# Designing an antibody Fv against a Nevskiaceae acyl carrier protein

Target, acyl carrier protein from Nevskiaceae: MSTPTQAEIFEQIKVLLVELFETDPAKITLEAKLYEDLEIDSIDAIDLILKLKDYTGKKVRPEDFKHVRSVNDVVVAVESLFAAVPATPSSPQ

Starting Fv, numbered sequentially along each chain: VH: EVQLLESGGGLVQPGGSLRLSCAASGFTFRKRAMNWVRQAPGKGLEWVSSISRLGSNSYYADSLKGRFTISRDNSKNTLYLQMNSLRAEDTAVYYCARQFLSGLDIWGQGTLVTVSS VL: QSVLTQPPSASGTPGQRVTISCTGTSSDIGIGDYASWYQQLPGTAPKLLIYGSSNRPSGVPNRFSGSKSGTSASLAISGLRSEDFADYYCGTVDFSRERLVFGGGTRLEIK

Predicted structure:
Amino acid sequence: MSTPTQAEIFEQIKVLLVELFETDPAKITLEAKLYEDLEIDSIDAIDLILKLKDYTGKKVRPEDFKHVRSVNDVVVAVESLFAAVPATPSSPQ
Amino acid sequence: EVQLLESGGGLVQPGGSLRLSCAASGFTFRKRAMNWVRQAPGKGLEWVSSISRLGSNSYYADSLKGRFTISRDNSKNTLYLQMNSLRAEDTAVYYCARQFLSGLDIWGQGTLVTVSS
Amino acid sequence: QSVLTQPPSASGTPGQRVTISCTGTSSDIGIGDYASWYQQLPGTAPKLLIYGSSNRPSGVPNRFSGSKSGTSASLAISGLRSEDFADYYCGTVDFSRERLVFGGGTRLEIK
Repeated sequence: MSTPTQAEIFEQIKVLLVELFETDPAKITLEAKLYEDLEIDSIDAIDLILKLKDYTGKKVRPEDFKHVRSVNDVVVAVESLFAAVPATPSSPQ
Repeated sequence: EVQLLESGGGLVQPGGSLRLSCAASGFTFRKRAMNWVRQAPGKGLEWVSSISRLGSNSYYADSLKGRFTISRDNSKNTLYLQMNSLRAEDTAVYYCARQFLSGLDIWGQGTLVTVSS
Repeated sequence: QSVLTQPPSASGTPGQRVTISCTGTSSDIGIGDYASWYQQLPGTAPKLLIYGSSNRPSGVPNRFSGSKSGTSASLAISGLRSEDFADYYCGTVDFSRERLVFGGGTRLEIK
């Protein structure tokens, strides 16, 4: 029923980054680049994907994160996972 | 200077156990994921295991599942590999390696494990 | 088994250029932006040559270069020298299987 807002998703991503990687909360902005600003490596990415599966209850696919470079990109990708729940189809008739 | 130094290799009988250690220096150990990679004589590189920077998650090659356990002690800047139920095909040089993006930027010189009766 | 395919060998003469390929077997492997290349000289530990498919760590000569296309990566070595005799491995992260993977390696001979 309730789909989280981008702001709620951002706050959850911030919690995960601090919990998993001890990322300085002051560095966690929507514009922050995962590698260049937050030092997130590929093992960290695997850890984050695992936690995102837990948070969303959705299957997280590599193509969903294909172009992710910033925190905002993660927020948008996660938002898209919640929106992927099929809507009641409209009859083409 | 960034250095990784493996130890604990040696000759062991099949079915035996061995614990490898890797001492890290010259960098903030707890900020880096760490890896074990092995290489059988005359063969290529084989990823063994990875551990997240705080030790919250560990990842293993399928062929080793249940027999090997990776761990780390961030207060001692040390990575470990507990190897149980050793087999002849586990004979290899075992390298400790530091994660850098999707690759491994710093490697130790390796420690030889020989499993033979 | 390796999911990254490399030719088992390559050769060239001093001064020439050689290219070593690395091809993923699945589109869910992020070989493009995540490829790494390693040089292993005889009797030594591997050394990182290329990360992020095309970047060189400090101290790696610019005659080593990396490139990418789809599920494939390439290492090019120009101006071949006798000290380039080594095994070369590609590597990447398989996010769907939560593991690192290496290619089978390419033995480069300098004739």

All structures and binding changes described here are computational predictions, not laboratory measurements.

## Round 1: VH Leu54→Arg and Tyr59→Lys

The predicted outcome of VH Leu54→Arg with Tyr59→Lys, both in CDR-H2, is a loss of binding. VH Leu54 packs against target Glu22, whereas arginine only grazes Glu19 and Leu20. VH Tyr59 lies against target Ile46 and Leu50 and hydrogen-bonds to Asp47, but lysine finds no lasting partner. New hydrogen bonds elsewhere apparently cannot make up for the lost packing, and the starting design remains the parent sequence.

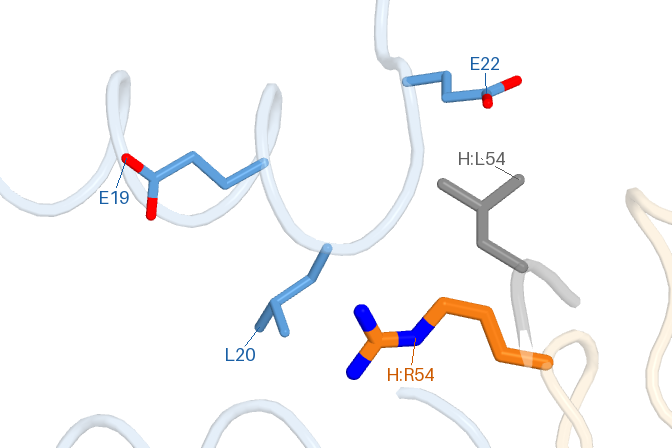
VH Leu54→Arg near target Glu19, Leu20 and Glu22, with the old side chain gray, the new one orange and the target blue. The close-ups each come from a single predicted structure, whose polar contacts are dashed; the description keeps to bonds found in a majority of the models.

## Round 2: VH Arg53→Tyr

Binding by the VH Arg53→Tyr variant is predicted to trail far behind that of the parent sequence. This CDR-H2 arginine packs on target Phe21, hydrogen-bonds to the Glu39 backbone and forms a salt bridge with Asp44. With tyrosine, no reliable complex emerges, probably because a neutral ring cannot replace that combination of reach and charge.

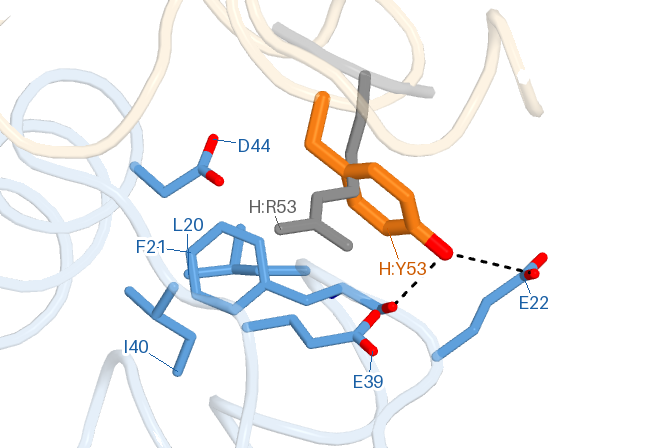
VH Arg53→Tyr with target Phe21, Glu39 and Asp44.

## Round 3: VH Phe100→Ser and VL Phe95→Ala

The variant carrying VH Phe100→Ser and VL Phe95→Ala looks, as modelled, like a worse binder than the parent sequence. VH Phe100 in CDR-H3 rests on target Tyr35, and VL Phe95 in CDR-L3 on Ala45 and Ile46. Their small replacements hardly reach the target, and the salt bridge from VL Asp33 to target Arg69 also goes. Lost aromatic packing is a plausible cause, though either ring could be responsible.

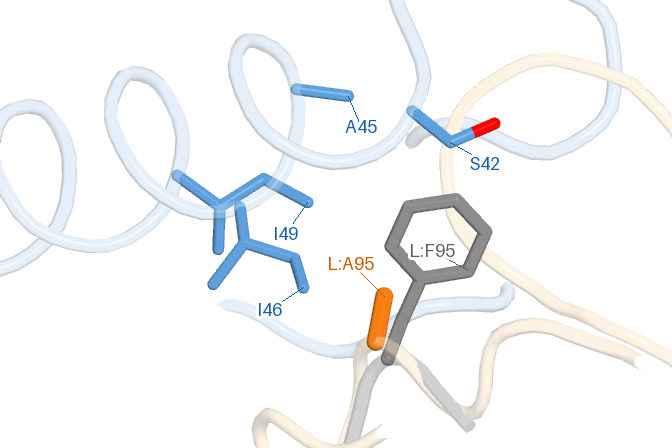
VL Phe95→Ala with target Ala45, Ile46 and Ile49.

## Round 4: VH Asn57→Asp and VL Leu100→Gly

The computed outcome of VH Asn57→Asp with VL Leu100→Gly is a large loss of binding. In the parent sequence, VH Asn57 only brushes target Asp47, and VL Leu100 only brushes Ile43. The variant has no dependable placement, so explanations are tentative: aspartate may be repelled by target Asp47, and glycine may loosen CDR-L3.

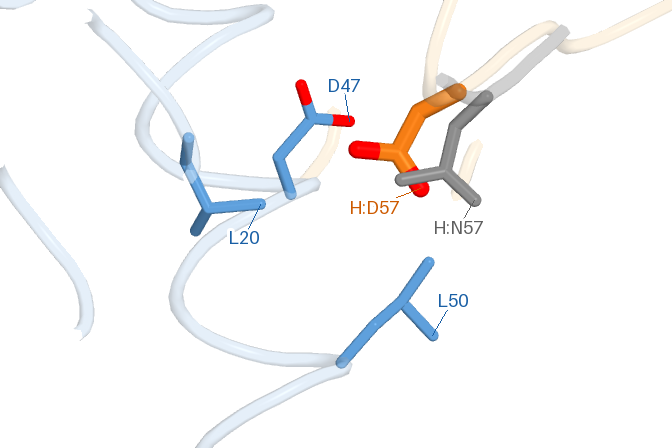
VH Asn57→Asp, laid onto the parent's pose, near target Leu20, Asp47 and Leu50.

## Round 5: VH Leu54→Ile and Phe100→Pro

Binding by the VH Leu54→Ile, Phe100→Pro variant is expected to fall far short of that of the parent sequence. Isoleucine gives up the packing on target Glu22, and proline leaves Tyr35, just skimming Asp41. The neighboring VH Leu101 also loses a backbone hydrogen bond to target Ser42. Proline may distort CDR-H3, but its effect cannot be separated from that of isoleucine.

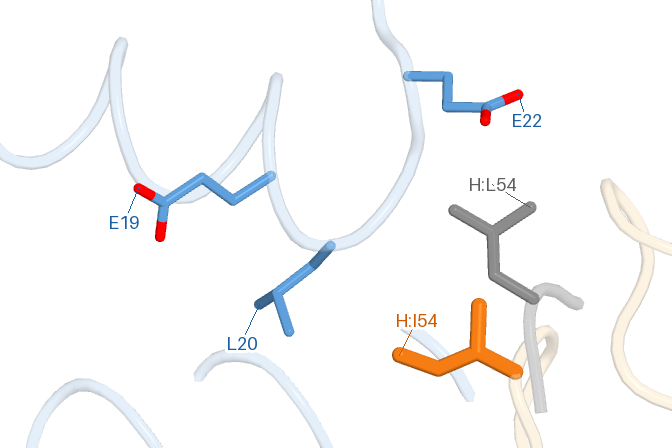
VH Leu54→Ile beside target Glu19, Leu20 and Glu22.

## Round 6: VH Leu101→Ser and Ser102→Thr

The VH Leu101→Ser, Ser102→Thr variant looks like a better binder in the prediction, and it becomes the parent sequence. In CDR-H3, VH Ser101 keeps the backbone-to-backbone hydrogen bond with target Ser42, although the loop's other bonds to that residue go. Target Tyr35 changes partners, from VH Phe100 and Leu101 to VH Thr102 and VL Tyr34. Meanwhile, VH Asn57 gains a hydrogen bond to target Asp47, and VH Tyr59 reaches Ile43. The pair may let the whole Fv settle more closely, but neither substitution can claim the credit alone.

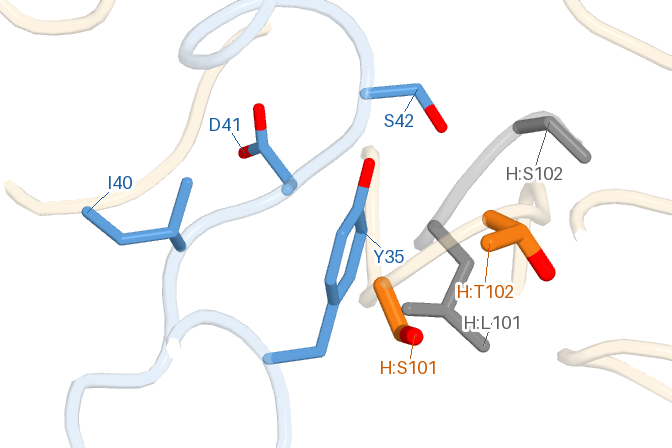
VH Leu101→Ser and Ser102→Thr with target Tyr35, Asp41 and Ser42.

## Round 7: VL Phe95→Arg

The modelled outcome of VL Phe95→Arg is weaker binding. The phenylalanine now covers a nonpolar patch formed by target Ala45, Ile46, Ile49 and Pro62, where arginine makes only glancing contact. Hydrogen bonds from CDR-L1 to target Lys66 disappear too. As round 3 hinted, this patch seems to favor a broad hydrophobic side chain.

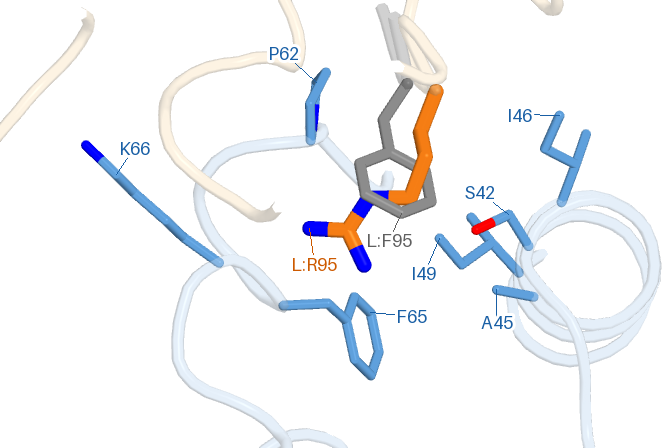
VL Phe95→Arg with target Ala45, Ile46, Ile49 and Pro62.

## Round 8: VH Ala33→Thr

Binding by the VH Ala33→Thr variant is predicted to surpass that of the parent sequence, so the substitution is carried forward. This CDR-H1 alanine simply packs on target Ile43. Threonine keeps that contact and adds a hydrogen bond to Asp41. Offering both a methyl and a hydroxyl probably suits a spot where nonpolar and acidic residues meet, even though VH Gln99 loses its packing on target Ile43 and VH Thr102 eases off Tyr35.

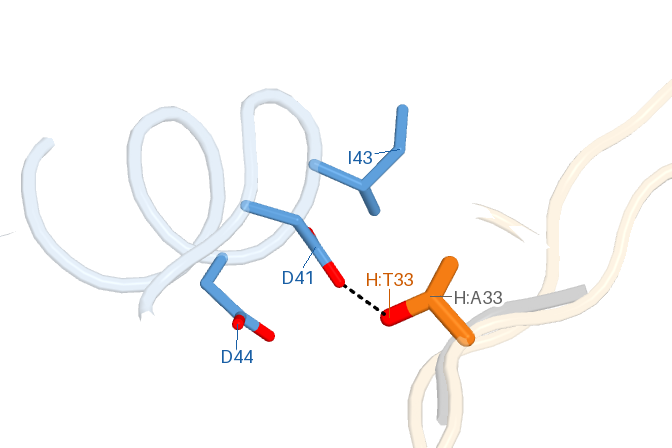
VH Ala33→Thr with target Asp41, Ile43 and Asp44.

## Round 9: VL Ile31→Val

The VL Ile31→Val variant looks neither better nor worse than the parent sequence in predicted binding. Neither side chain at this CDR-L1 position holds a contact with the target, so trimming a carbon presumably matters little. Isoleucine stays.

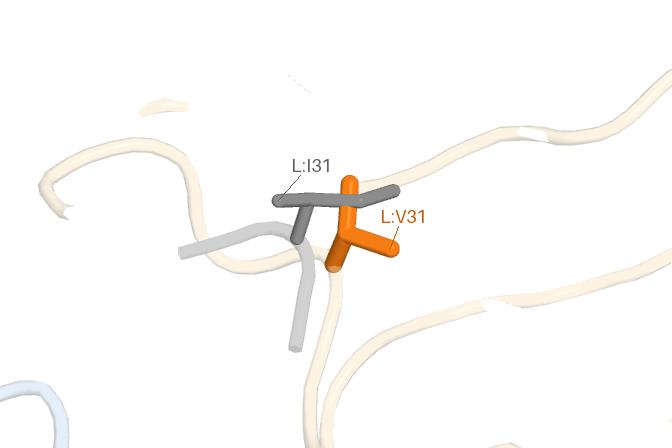
VL Ile31→Val, with no target residue close enough to draw.

## Round 10: VL Asp33→Trp

The expected outcome of VL Asp33→Trp is a loss of binding. This CDR-L1 aspartate packs against target Arg69 and forms a salt bridge with it. Tryptophan instead leans on Phe65 and Lys66, while the adjacent VL Tyr34 loses its hold on Lys66. The new packing seems a poor trade for the charge pair and the tyrosine's contacts.

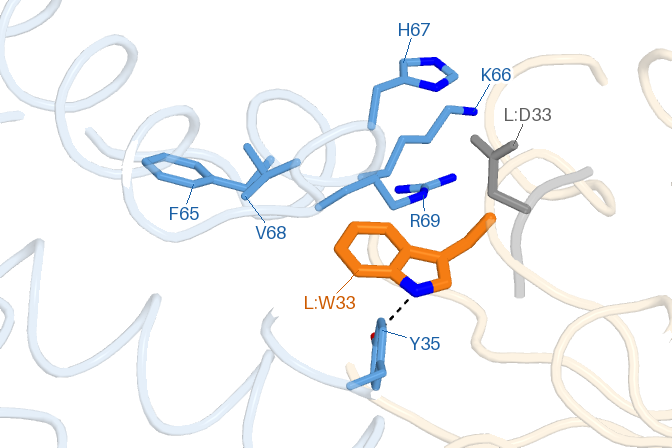
VL Asp33→Trp with target Phe65, Lys66 and Arg69.

## Round 11: VH Thr33→Ile and Thr102→Leu

Binding by the VH Thr33→Ile, Thr102→Leu variant is computed to lag far behind that of the parent sequence. Isoleucine lacks the hydroxyl that bonds to target Asp41, and leucine adds bulk where VH Thr102 lightly meets target Tyr35 and Ser42. Either could be at fault, and the prediction offers no trustworthy complex to inspect.

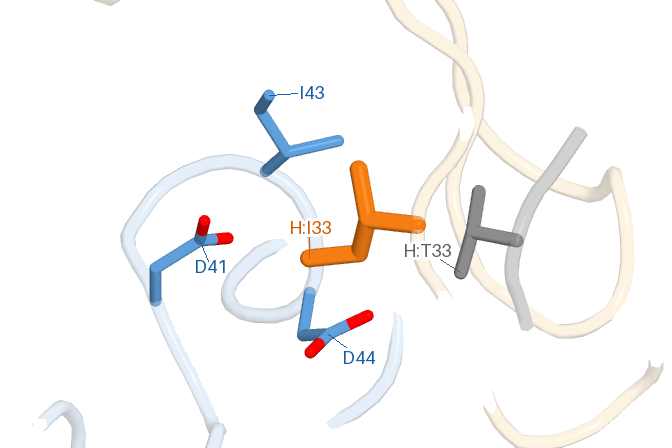
VH Thr33→Ile near target Asp41, Ile43 and Asp44.

## Round 12: VH Thr33→Asn and VL Leu100→Tyr

The variant with VH Thr33→Asn and VL Leu100→Tyr looks like a weaker binder than the parent sequence in the model. Asparagine preserves the contacts with target Asp41 and Ile43 and adds a hydrogen bond to Asp44. However, VL Leu100 now packs on target Ile43, and tyrosine there makes no stable contact. That loss may outweigh the extra bond, though asparagine is not tested alone.

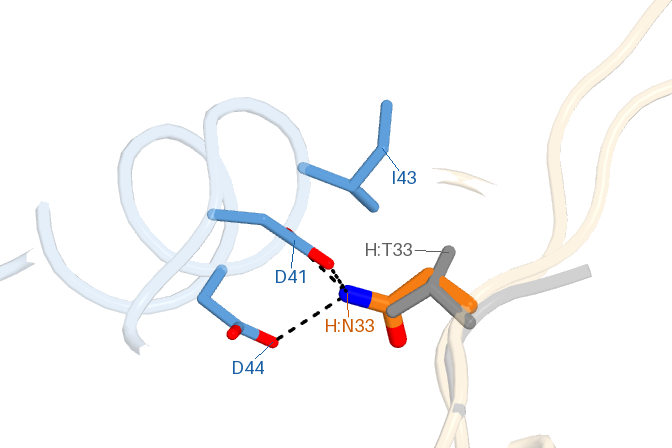
VH Thr33→Asn with target Asp41, Ile43 and Asp44.

## Round 13: VL Ser27→Lys

The predicted outcome of VL Ser27→Lys is no real change in binding. This CDR-L1 position hydrogen-bonds to target Lys66 through its backbone, which lysine does equally, so the side chain probably matters little. VL Asp28 comes near the like-charged target Glu63 without evident cost. The parent sequence is kept.

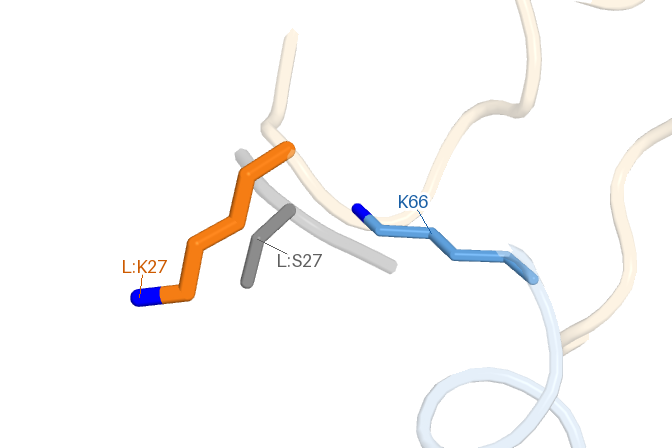
VL Ser27→Lys beside target Lys66.

## Round 14: VH Arg53→Gly and VL Phe95→Arg

Binding by the VH Arg53→Gly, VL Phe95→Arg variant is modelled as far below that of the parent sequence. Glycine abandons target Phe21, Glu39 and Asp44, merely skirting Asp47. The Fv shifts, VL Arg95 leaves the nonpolar patch for target Tyr35, and VL Tyr34 releases target Lys66. Rounds 2 and 7 suggest that both substitutions contribute.

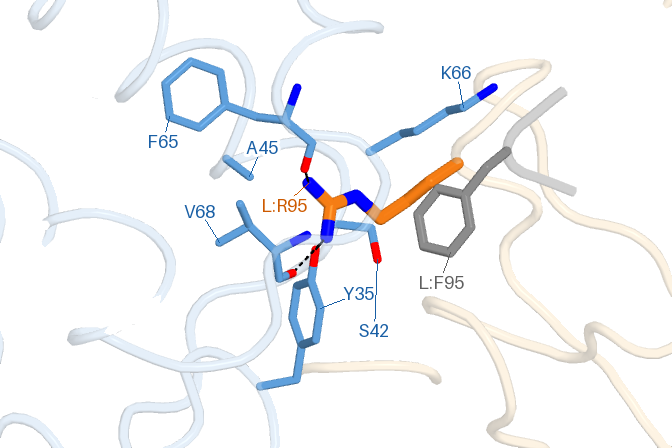
VL Phe95→Arg, with the parent laid onto the variant's pose, near target Tyr35, Ala45 and Phe65.

## Round 15: VH Gln99→Arg

The VH Gln99→Arg variant looks like a much worse binder than the parent sequence in the prediction. This CDR-H3 glutamine packs on target Asp41, so a salt bridge might seem within reach, yet no convincing complex forms. Arginine may be too long for the space, though the contacts cannot confirm this.

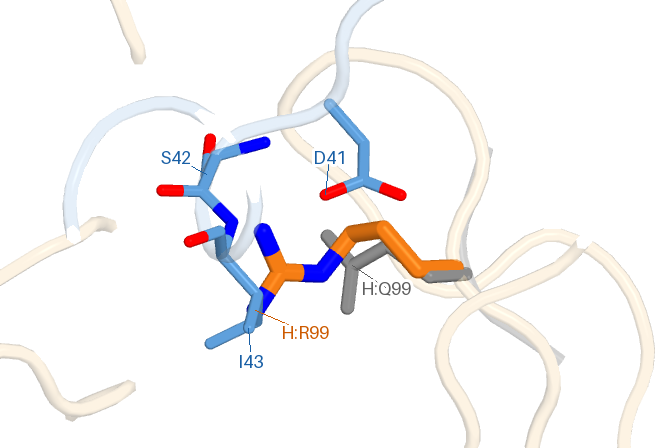
VH Gln99→Arg, laid onto the parent's pose, with target Asp41, Ser42 and Ile43.

## The resulting design

The best design carries VH Ala33→Thr, Leu101→Ser and Ser102→Thr. It is predicted to bind better than the starting Fv, with a confidently modelled interface.

Its sequence: VH: EVQLLESGGGLVQPGGSLRLSCAASGFTFRKRTMNWVRQAPGKGLEWVSSISRLGSNSYYADSLKGRFTISRDNSKNTLYLQMNSLRAEDTAVYYCARQFSTGLDIWGQGTLVTVSS VL: QSVLTQPPSASGTPGQRVTISCTGTSSDIGIGDYASWYQQLPGTAPKLLIYGSSNRPSGVPNRFSGSKSGTSASLAISGLRSEDFADYYCGTVDFSRERLVFGGGTRLEIK

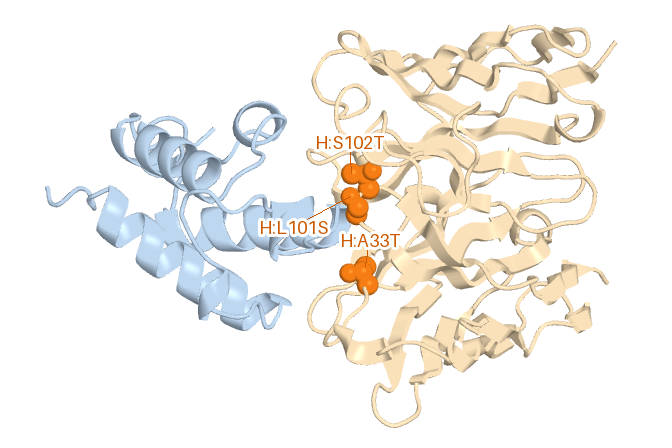
The whole final complex, with the target pale blue, the Fv pale orange and the side chains that differ from the start as orange spheres.

## What this target wants

The predictions favor hydrophobic cover for the target helix running from Ser42 to Leu50. VL Phe95 supplies it over Ala45, Ile46, Ile49 and Pro62, with VH Tyr59 and VL Leu100 apparently helping around Ile43. Nearby acids suit polar partners: arginine at VH 53 for Asp44, threonine at VH 33 for Asp41, and neutral donors at VH 57 and 59 for Asp47. On the other flank, VL Asp33 pairs with target Arg69 and VL Tyr34 holds Lys66. In CDR-H3, the favored combination is glutamine at VH 99 with serine and threonine at 101 and 102, preserving the backbone bond to target Ser42.

The predictions disfavor replacing VH Arg53, putting charge on the nonpolar patch, or trading the VL Asp33 salt bridge for bulk. A nearby target acid is not reason enough to add arginine, as VH 99 shows. Proline at VH 100 and aspartate at VH 57 are suspect, though seen only in pairs, while VL 27 and 31 tolerate the substitutions tried without predicted gain.